A histidine sat on a helix of our target, the staphylobilin-producing heme oxygenase, offering a ring that could both pack against a partner and form hydrogen bonds. We followed a series of nanobody candidates against the surface around it.

The target sequence was: MFVNIVQFPPVRKGKDEEFTKWFTWSNAVYEKFDGFISRRLLKPTRGKKNYAAIVEHESEETFMAMHLSDERQTAWEKVEPLLDGSPTPGFYEVIITSENK

The starting nanobody was: QVQLVESGGGLVQAGGSLRLSCAASGRTISDYSMGWFRRAPGKEREFVATIYLPLDFTFYTDSVKGRFTISRDHAKNTVSLQMNSLRPEDTAVYYCAAGRGGFIQRKVSDYAYWGQGTRVTVSA

The two are predicted to dock like this:
Amino acid sequence: MFVNIVQFPPVRKGKDEEFTKWFTWSNAVYEKFDGFISRRLLKPTRGKKNYAAIVEHESEETFMAMHLSDERQTAWEKVEPLLDGSPTPGFYEVIITSENK
Amino acid sequence: QVQLVESGGGLVQAGGSLRLSCAASGRTISDYSMGWFRRAPGKEREFVATIYLPLDFTFYTDSVKGRFTISRDHAKNTVSLQMNSLRPEDTAVYYCAAGRGGFIQRKVSDYAYWGQGTRVTVSA
């Protein structure tokens, strides 16, 4: 399982509601791609107010197909004006998972 | 600001190889995306390859995949494009470009800094 942990730059002053609405809308875009598993927005509980996201895909290949799509590019263009910078990706492979059952 | 200087262009026969280099000055580019674009006669600049330096993650346009390799020199503020198995349709002016942030930047508008270009001519 492939995981991208995204660090967003600061949201521009007064734009948090628009940013979270964008994230919700964009879930519908991203979830249609083959290999999509989940996408979560994270709000910091302490420290600076930078959002993060966790995105899970079946593989790096399916993630890259989504990331390189015109649909993803269009979604990015909508959020870019709300951000003071660019997101920073972090790529991971799940190697250990707890079993709760 | 970032200044970019390309080198390594020239004339080569089909099937041959060239190595292009892009030297950056004025600022460390370690958190940048670096890309190569090309302009064939009568065409617009088109994307060739990009590297996202924080992760050393590379991406290529389909027509060069498996033949071209983008890389960086750890000891220098440079990015290179190794071009193997060259074809006449690879003939173009090649441009190095740099942009901050954004993972896998493929559009001309994603890049703020550009070199002057280096000519590559591939003869039959």
């Amino acid at each position: 399982m492939f995981v991208n942990i995204v660090q967003f730059p600061p949201v521009r002053k007064g734009k948090d509601e628009e940013f979270t609405k964008w994230f919700t809308w964009s879930n519908a875009v991203y979830e249609k791609f083959d290999g999509f598993i989940s996408r979560r927005l994270l709000k910091p509980t302490r420290g600076k107010k930078n959002y993060a996201a966790i995105v899970e895909h079946e593989s790096e290949e399916t993630f890259m197909a989504m990331h390189l799509s015109d649909e993803r590019q269009t979604a990015w263009e909508k959020v870019e004006p709300l951000l003071d910078g660019s997101p920073t990706p972090g790529f991971y492979e799940v190697i250990i998972t707890s079993e709760n059952k | 600001q970032v200044q970019l200087v390309e080198s390594g262009g020239g004339l080569v026969q089909a099937g041959g190889s060239l190595r292009l280099s892009c030297a950056a000055s004025g600022r460390t580019i370690s958190d940048y995306s670096m890309g190569w674009f090309r302009r064939a006669p009568g065409k617009e600049r088109e994307f060739v390859a990009t590297i996202y330096l924080p992760l050393d993650f590379t991406f290529y346009t389909d027509s060069v995949k498996g033949r071209f390799t983008i890389s960086r020199d750890h000891a220098k503020n440079t990015v290179s494009l190794q071009m193997n198995s060259l074809r006449p349709e690879d003939t173009a002016v090649y441009y190095c470009a740099a942009g901050r942030g954004g993972f896998i930047q493929r559009k001309v508008s994603d890049y703020a800094y550009w070199g002057q270009g280096t000519r590559v001519t591939v003869s039959a």

The structures and binding outcomes were all predictions, with no measured affinities behind them. Residues were numbered sequentially along each chain, not by an antibody scheme. Each candidate was built from, and compared with, the best design up to that point, which we called the parent.

## Position 57

We began in the nanobody's CDR2 loop with phenylalanine 57 to tyrosine, and the candidate came out ahead in the prediction. The starting design had no reliable placement on the target. Now Tyr57 lay against the target's Glu60, Met64 and Phe91 and hydrogen-bonded to Glu60. The added hydroxyl probably gave that carboxylate a partner while the ring covered its nonpolar neighbours. This candidate became the parent.

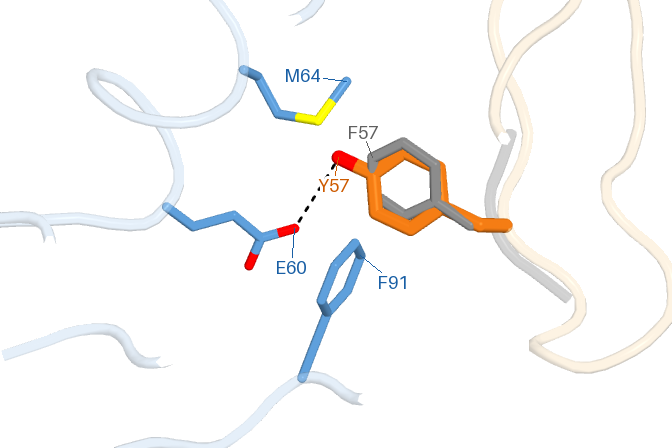
Phenylalanine 57 (old side chain, gray) to tyrosine (new, orange), with target residues Glu60, Met64 and Phe91 in blue. Dashes in these pictures mark polar contacts in a single prediction; the text counts only contacts that most of the models share.

## Position 100

In CDR3, arginine 100 to tyrosine left the nanobody about as likely to bind, by the model. Arg100 had hydrogen-bonded through its backbone to the target's Ser86, whereas tyrosine only grazed that serine. Neither side chain appeared to contribute much, and the parent stayed.

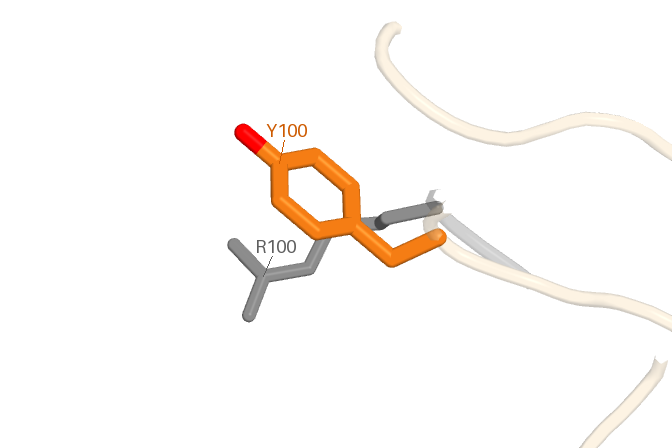
Arginine 100 to tyrosine, with no target residue near enough to draw.

## Position 103

Phenylalanine 103 to tryptophan, also in CDR3, came out far behind in the prediction. Phe103 had nestled among the target's Met64, His67, Pro89 and Phe91, its backbone hydrogen-bonded to His67. With tryptophan, the model could not place the nanobody with confidence. The double ring may have been too large for this spot between helix and strand.

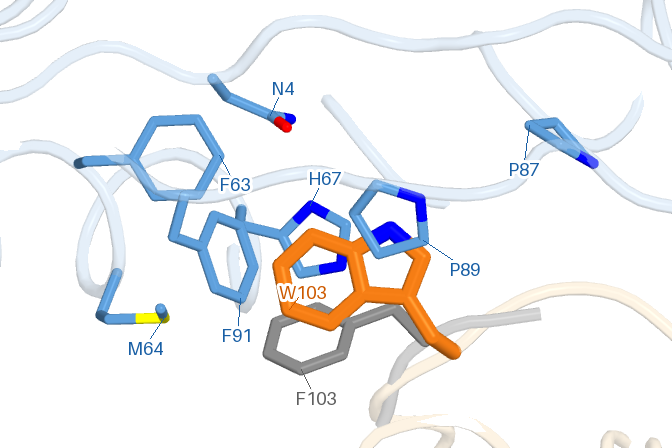
Phenylalanine 103 to tryptophan, with target residues including Met64, His67, Pro89 and Phe91.

## Positions 59 and 106

The next candidate paired phenylalanine 59 to leucine in CDR2 with arginine 106 to tyrosine in CDR3, and it came out about level in the prediction. Both positions still rested on the target's Leu68, and Tyr106 hydrogen-bonded to that leucine's backbone as arginine had. The nanobody's Ile104 also gained a backbone hydrogen bond to target His67, without any net benefit. Neither substitution was kept.

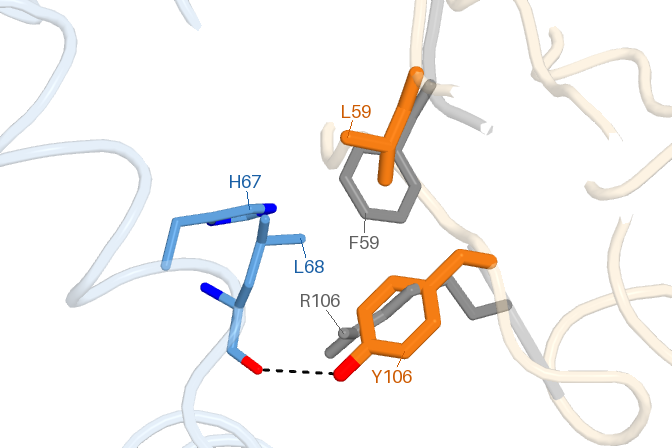
Phenylalanine 59 to leucine and arginine 106 to tyrosine, with target His67 and Leu68.

## Position 59

Phenylalanine 59 to histidine, on its own, made the nanobody more likely to bind, by the model. Old and new rings both leaned on the target's Leu68, so the contacts did not explain the gain. His59 joined Tyr57 in the new parent.

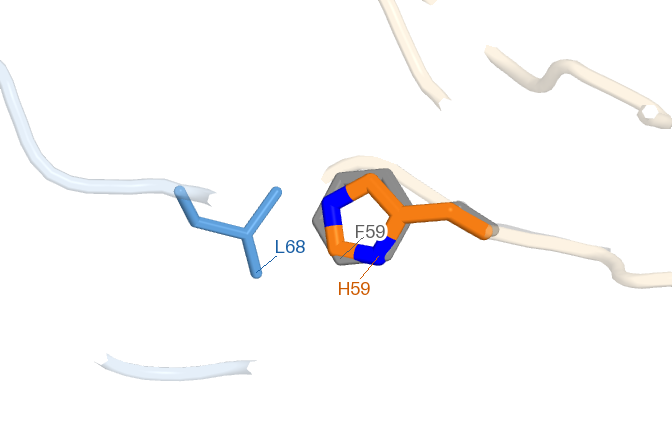
Phenylalanine 59 to histidine, beside target Leu68.

## Positions 104 and 105

With isoleucine 104 to tryptophan and glutamine 105 to isoleucine, both in CDR3, the candidate fell far behind in the prediction. Ile104 had pressed against the target's His67 and made a backbone hydrogen bond to it, while Gln105 had merely brushed target Trp76. No dependable pose remained. Crowding near His67 was a plausible cause, but the two substitutions could not be separated.

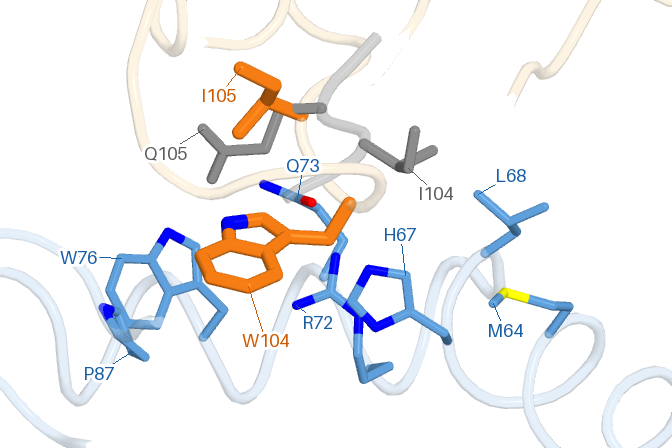
Isoleucine 104 to tryptophan and glutamine 105 to isoleucine, with target residues including His67, Leu68 and Trp76.

## Position 55

Back in CDR2, leucine 55 to tryptophan made binding much less likely, by the model. Leu55 had covered Pro89 and Phe91 on the target's strand, and the candidate had no well-defined placement. Tryptophan is hydrophobic too, so size or shape was the likelier problem.

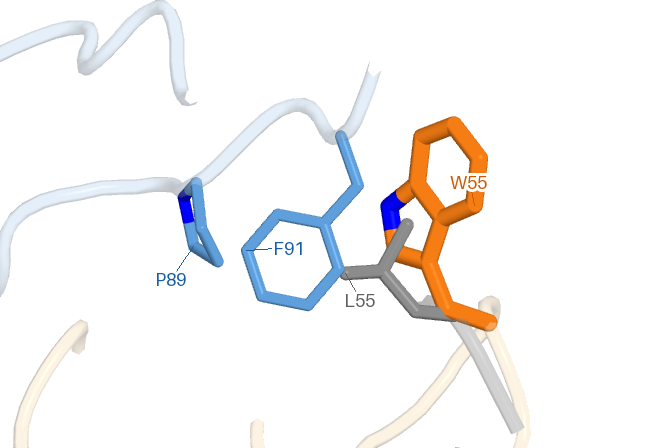
Leucine 55 to tryptophan, laid onto the parent's pose, with target Pro89 and Phe91.

## Position 57 again

Tyrosine 57 to tryptophan came out behind in the prediction. Tyrosine had contacted the target's Glu60, Met64 and Phe91, with a hydrogen bond to Glu60, whereas tryptophan left the pose uncertain. Of the three aromatics seen here, only tyrosine carried a hydroxyl. Tryptophan's ring nitrogen can donate a hydrogen bond, but perhaps not from a position that suited Glu60. Tyr57 stayed.

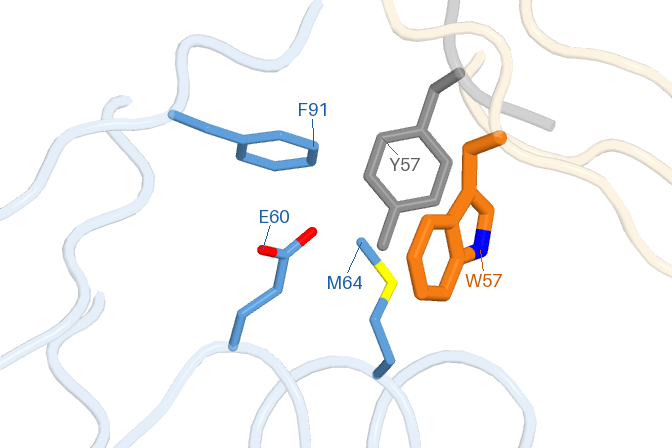
Tyrosine 57 to tryptophan, with target Glu60, Met64 and Phe91.

## Positions 52 and 103

Tyrosine 52 to threonine in CDR2, together with phenylalanine 103 to threonine, gave a candidate far less likely to bind, by the model. Both rings had met the target's Pro89, and Phe103 had also reached Met64, His67 and Phe91. No convincing complex emerged. Two short polar side chains presumably left that surface poorly covered, though neither could be blamed alone.

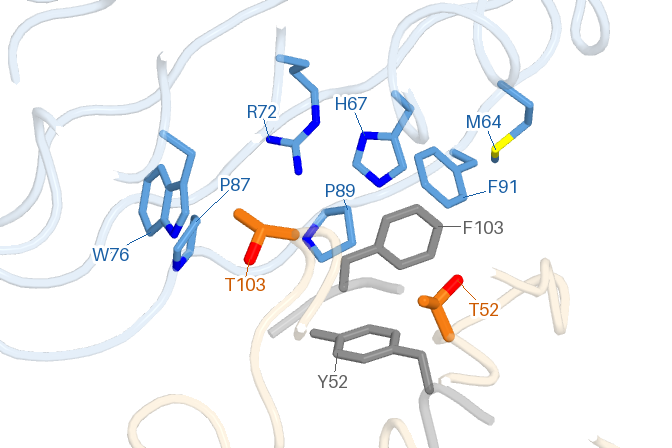
Tyrosine 52 and phenylalanine 103 each to threonine, with target residues including Met64, His67, Pro89 and Phe91.

## Positions 52 and 55

Then came tyrosine 52 to histidine with leucine 55 to isoleucine, a pair that finished far behind in the prediction. In the parent, both residues lay against the target's Pro89, and Leu55 against Phe91 too. The candidate could not be positioned reliably. A smaller ring and a shifted branch point may have spoiled the fit along the strand, but their separate effects were unknown.

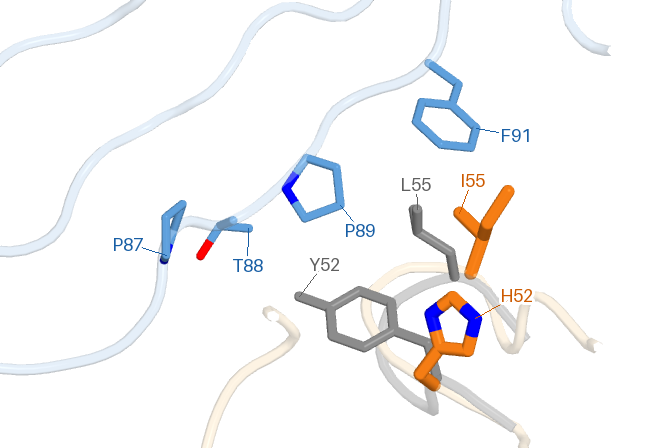
Tyrosine 52 to histidine and leucine 55 to isoleucine, laid onto the parent's pose, with target Pro87, Thr88, Pro89 and Phe91.

## Position 104

Changing isoleucine 104 to lysine left the nanobody much less likely to bind, by the model. Isoleucine's packing and backbone hydrogen bond with the target's His67 gave way to an uncertain pose. Lysine offered the same backbone, which suggested that its long, charged side chain was a poor replacement for a compact nonpolar one.

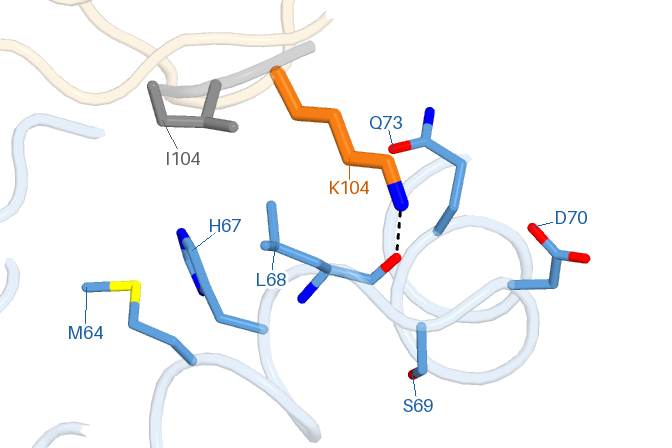
Isoleucine 104 to lysine, with target residues including Met64, His67 and Leu68.

## Position 103 again

Phenylalanine 103 to glutamine put the candidate far behind in the prediction. The phenyl ring had bridged the target's Met64 and His67 on the helix and Pro89 and Phe91 on the strand, and glutamine yielded no trustworthy placement. Taken with tryptophan, and less directly threonine, this pointed to a preference for a nonpolar ring of phenylalanine's size.

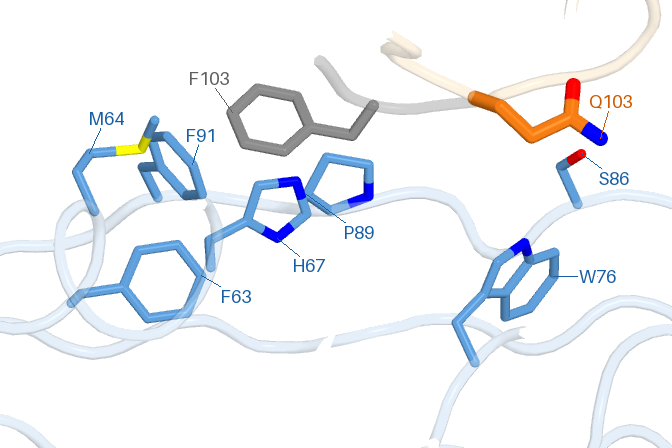
Phenylalanine 103 to glutamine, laid onto the parent's pose, with target residues including Met64, His67, Pro89 and Phe91.

## Position 101

After glycine 101 to methionine in CDR3, binding was far less likely, by the model. Gly101 had only skimmed the target's Ser86, yet the candidate had no reliable pose, so lost contacts hardly explained the result. The loop may have needed a backbone turn that glycine adopts easily, or lacked room for a side chain.

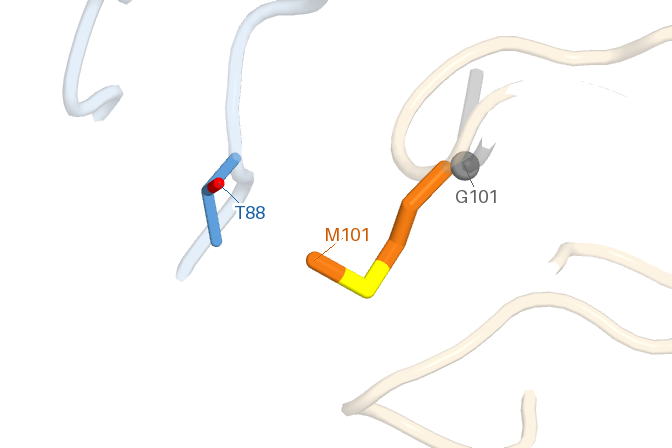
Glycine 101 to methionine, laid onto the parent's pose, with target Thr88.

## Positions 52 and 104

A candidate combining tyrosine 52 to valine and isoleucine 104 to alanine came out far behind in the prediction. Tyr52 had rested on the target's Pro89 and Ile104 on its His67, but now the model could not settle on a complex. Both replacements were nonpolar and smaller, so lost packing at either or both sites was a reasonable guess. The parent still carried just Tyr57 and His59 as changes.

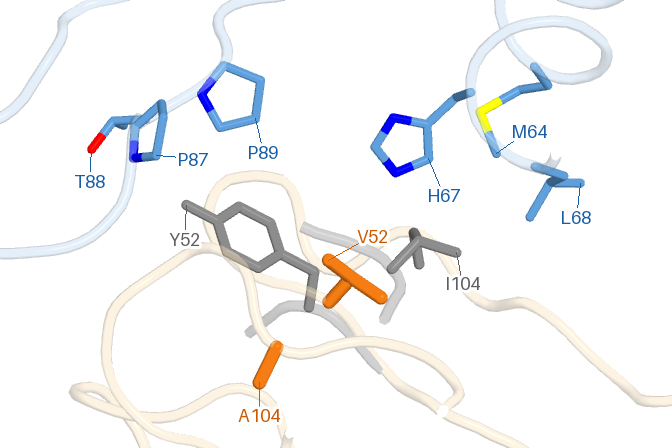
Tyrosine 52 to valine and isoleucine 104 to alanine, with target residues including Met64, His67 and Pro89.

## Positions 99 and 100

Glycine 99 to arginine and arginine 100 to glutamine, together in CDR3, made the nanobody far more likely to bind, by the model. Gly99 had made no consistent contact, whereas Arg99 hydrogen-bonded to Ser86 in a target loop. Position 100 only grazed Ser86 before and after. In effect, the arginine moved one place with no change in net charge. The new bond may have helped, although neither substitution was tested alone. Both passed into the new parent.

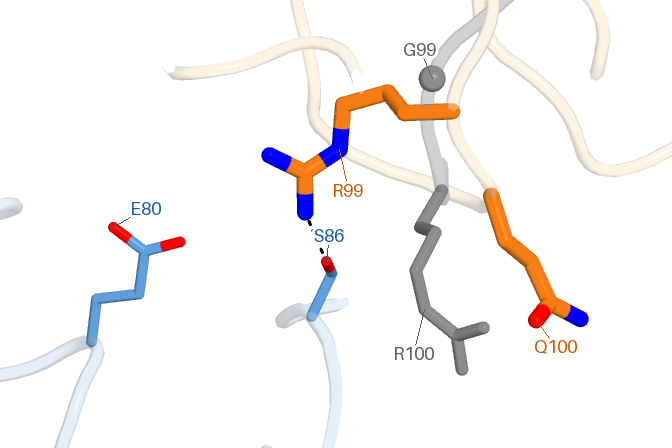
Glycine 99 to arginine and arginine 100 to glutamine, with target Glu80 and Ser86.

## Position 104 again

Isoleucine 104 to valine came out behind in the prediction. Valine still touched the target's Met64 and His67, but the backbone hydrogen bond to His67 was gone, and the nanobody's Tyr57 no longer packed against target Glu60. Removing a single carbon may have shifted how the nanobody sat. Isoleucine was retained.

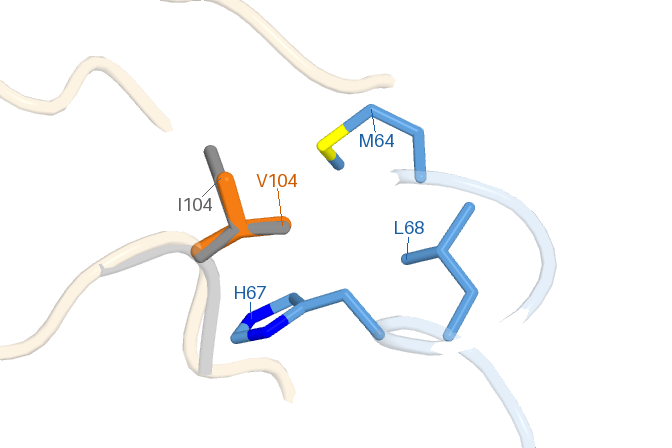
Isoleucine 104 to valine, with target Met64, His67 and Leu68.

## The design and its interface

The best design carried phenylalanine 57 to tyrosine, phenylalanine 59 to histidine, glycine 99 to arginine and arginine 100 to glutamine. It came out far ahead of the start in the prediction, with a confidently modelled interface.

Its sequence was: QVQLVESGGGLVQAGGSLRLSCAASGRTISDYSMGWFRRAPGKEREFVATIYLPLDYTHYTDSVKGRFTISRDHAKNTVSLQMNSLRPEDTAVYYCAARQGGFIQRKVSDYAYWGQGTRVTVSA

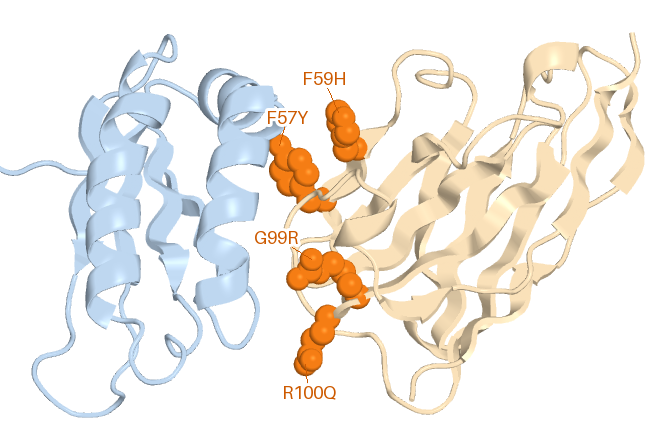
The whole final complex, with the target pale blue, the nanobody pale orange and side chains that differ from the start as orange spheres.

The predictions favored a closely fitted nonpolar core. The nanobody's Phe103 spanned the target's helix and strand, Ile104 met Met64 and His67, and both hydrogen-bonded through their backbones to that histidine. In CDR2, Tyr52 and Leu55 covered the target's Pro89 and Phe91.

Around that core, they favored polar side chains: tyrosine at 57 for the target's Glu60, histidine at 59 beside its Leu68, and arginine at 99, accompanied by glutamine at 100, for its Ser86. The nanobody's Arg106 and Lys107 added contacts with target Leu68 and Gln73.

They argued against tryptophan at 55, 57 or 103, against polar or charged replacements at 103 and 104, against shortening Ile104, and against adding bulk at Gly101. What they favored overall was preserving the shape of the core and adding hydrogen bonds around it.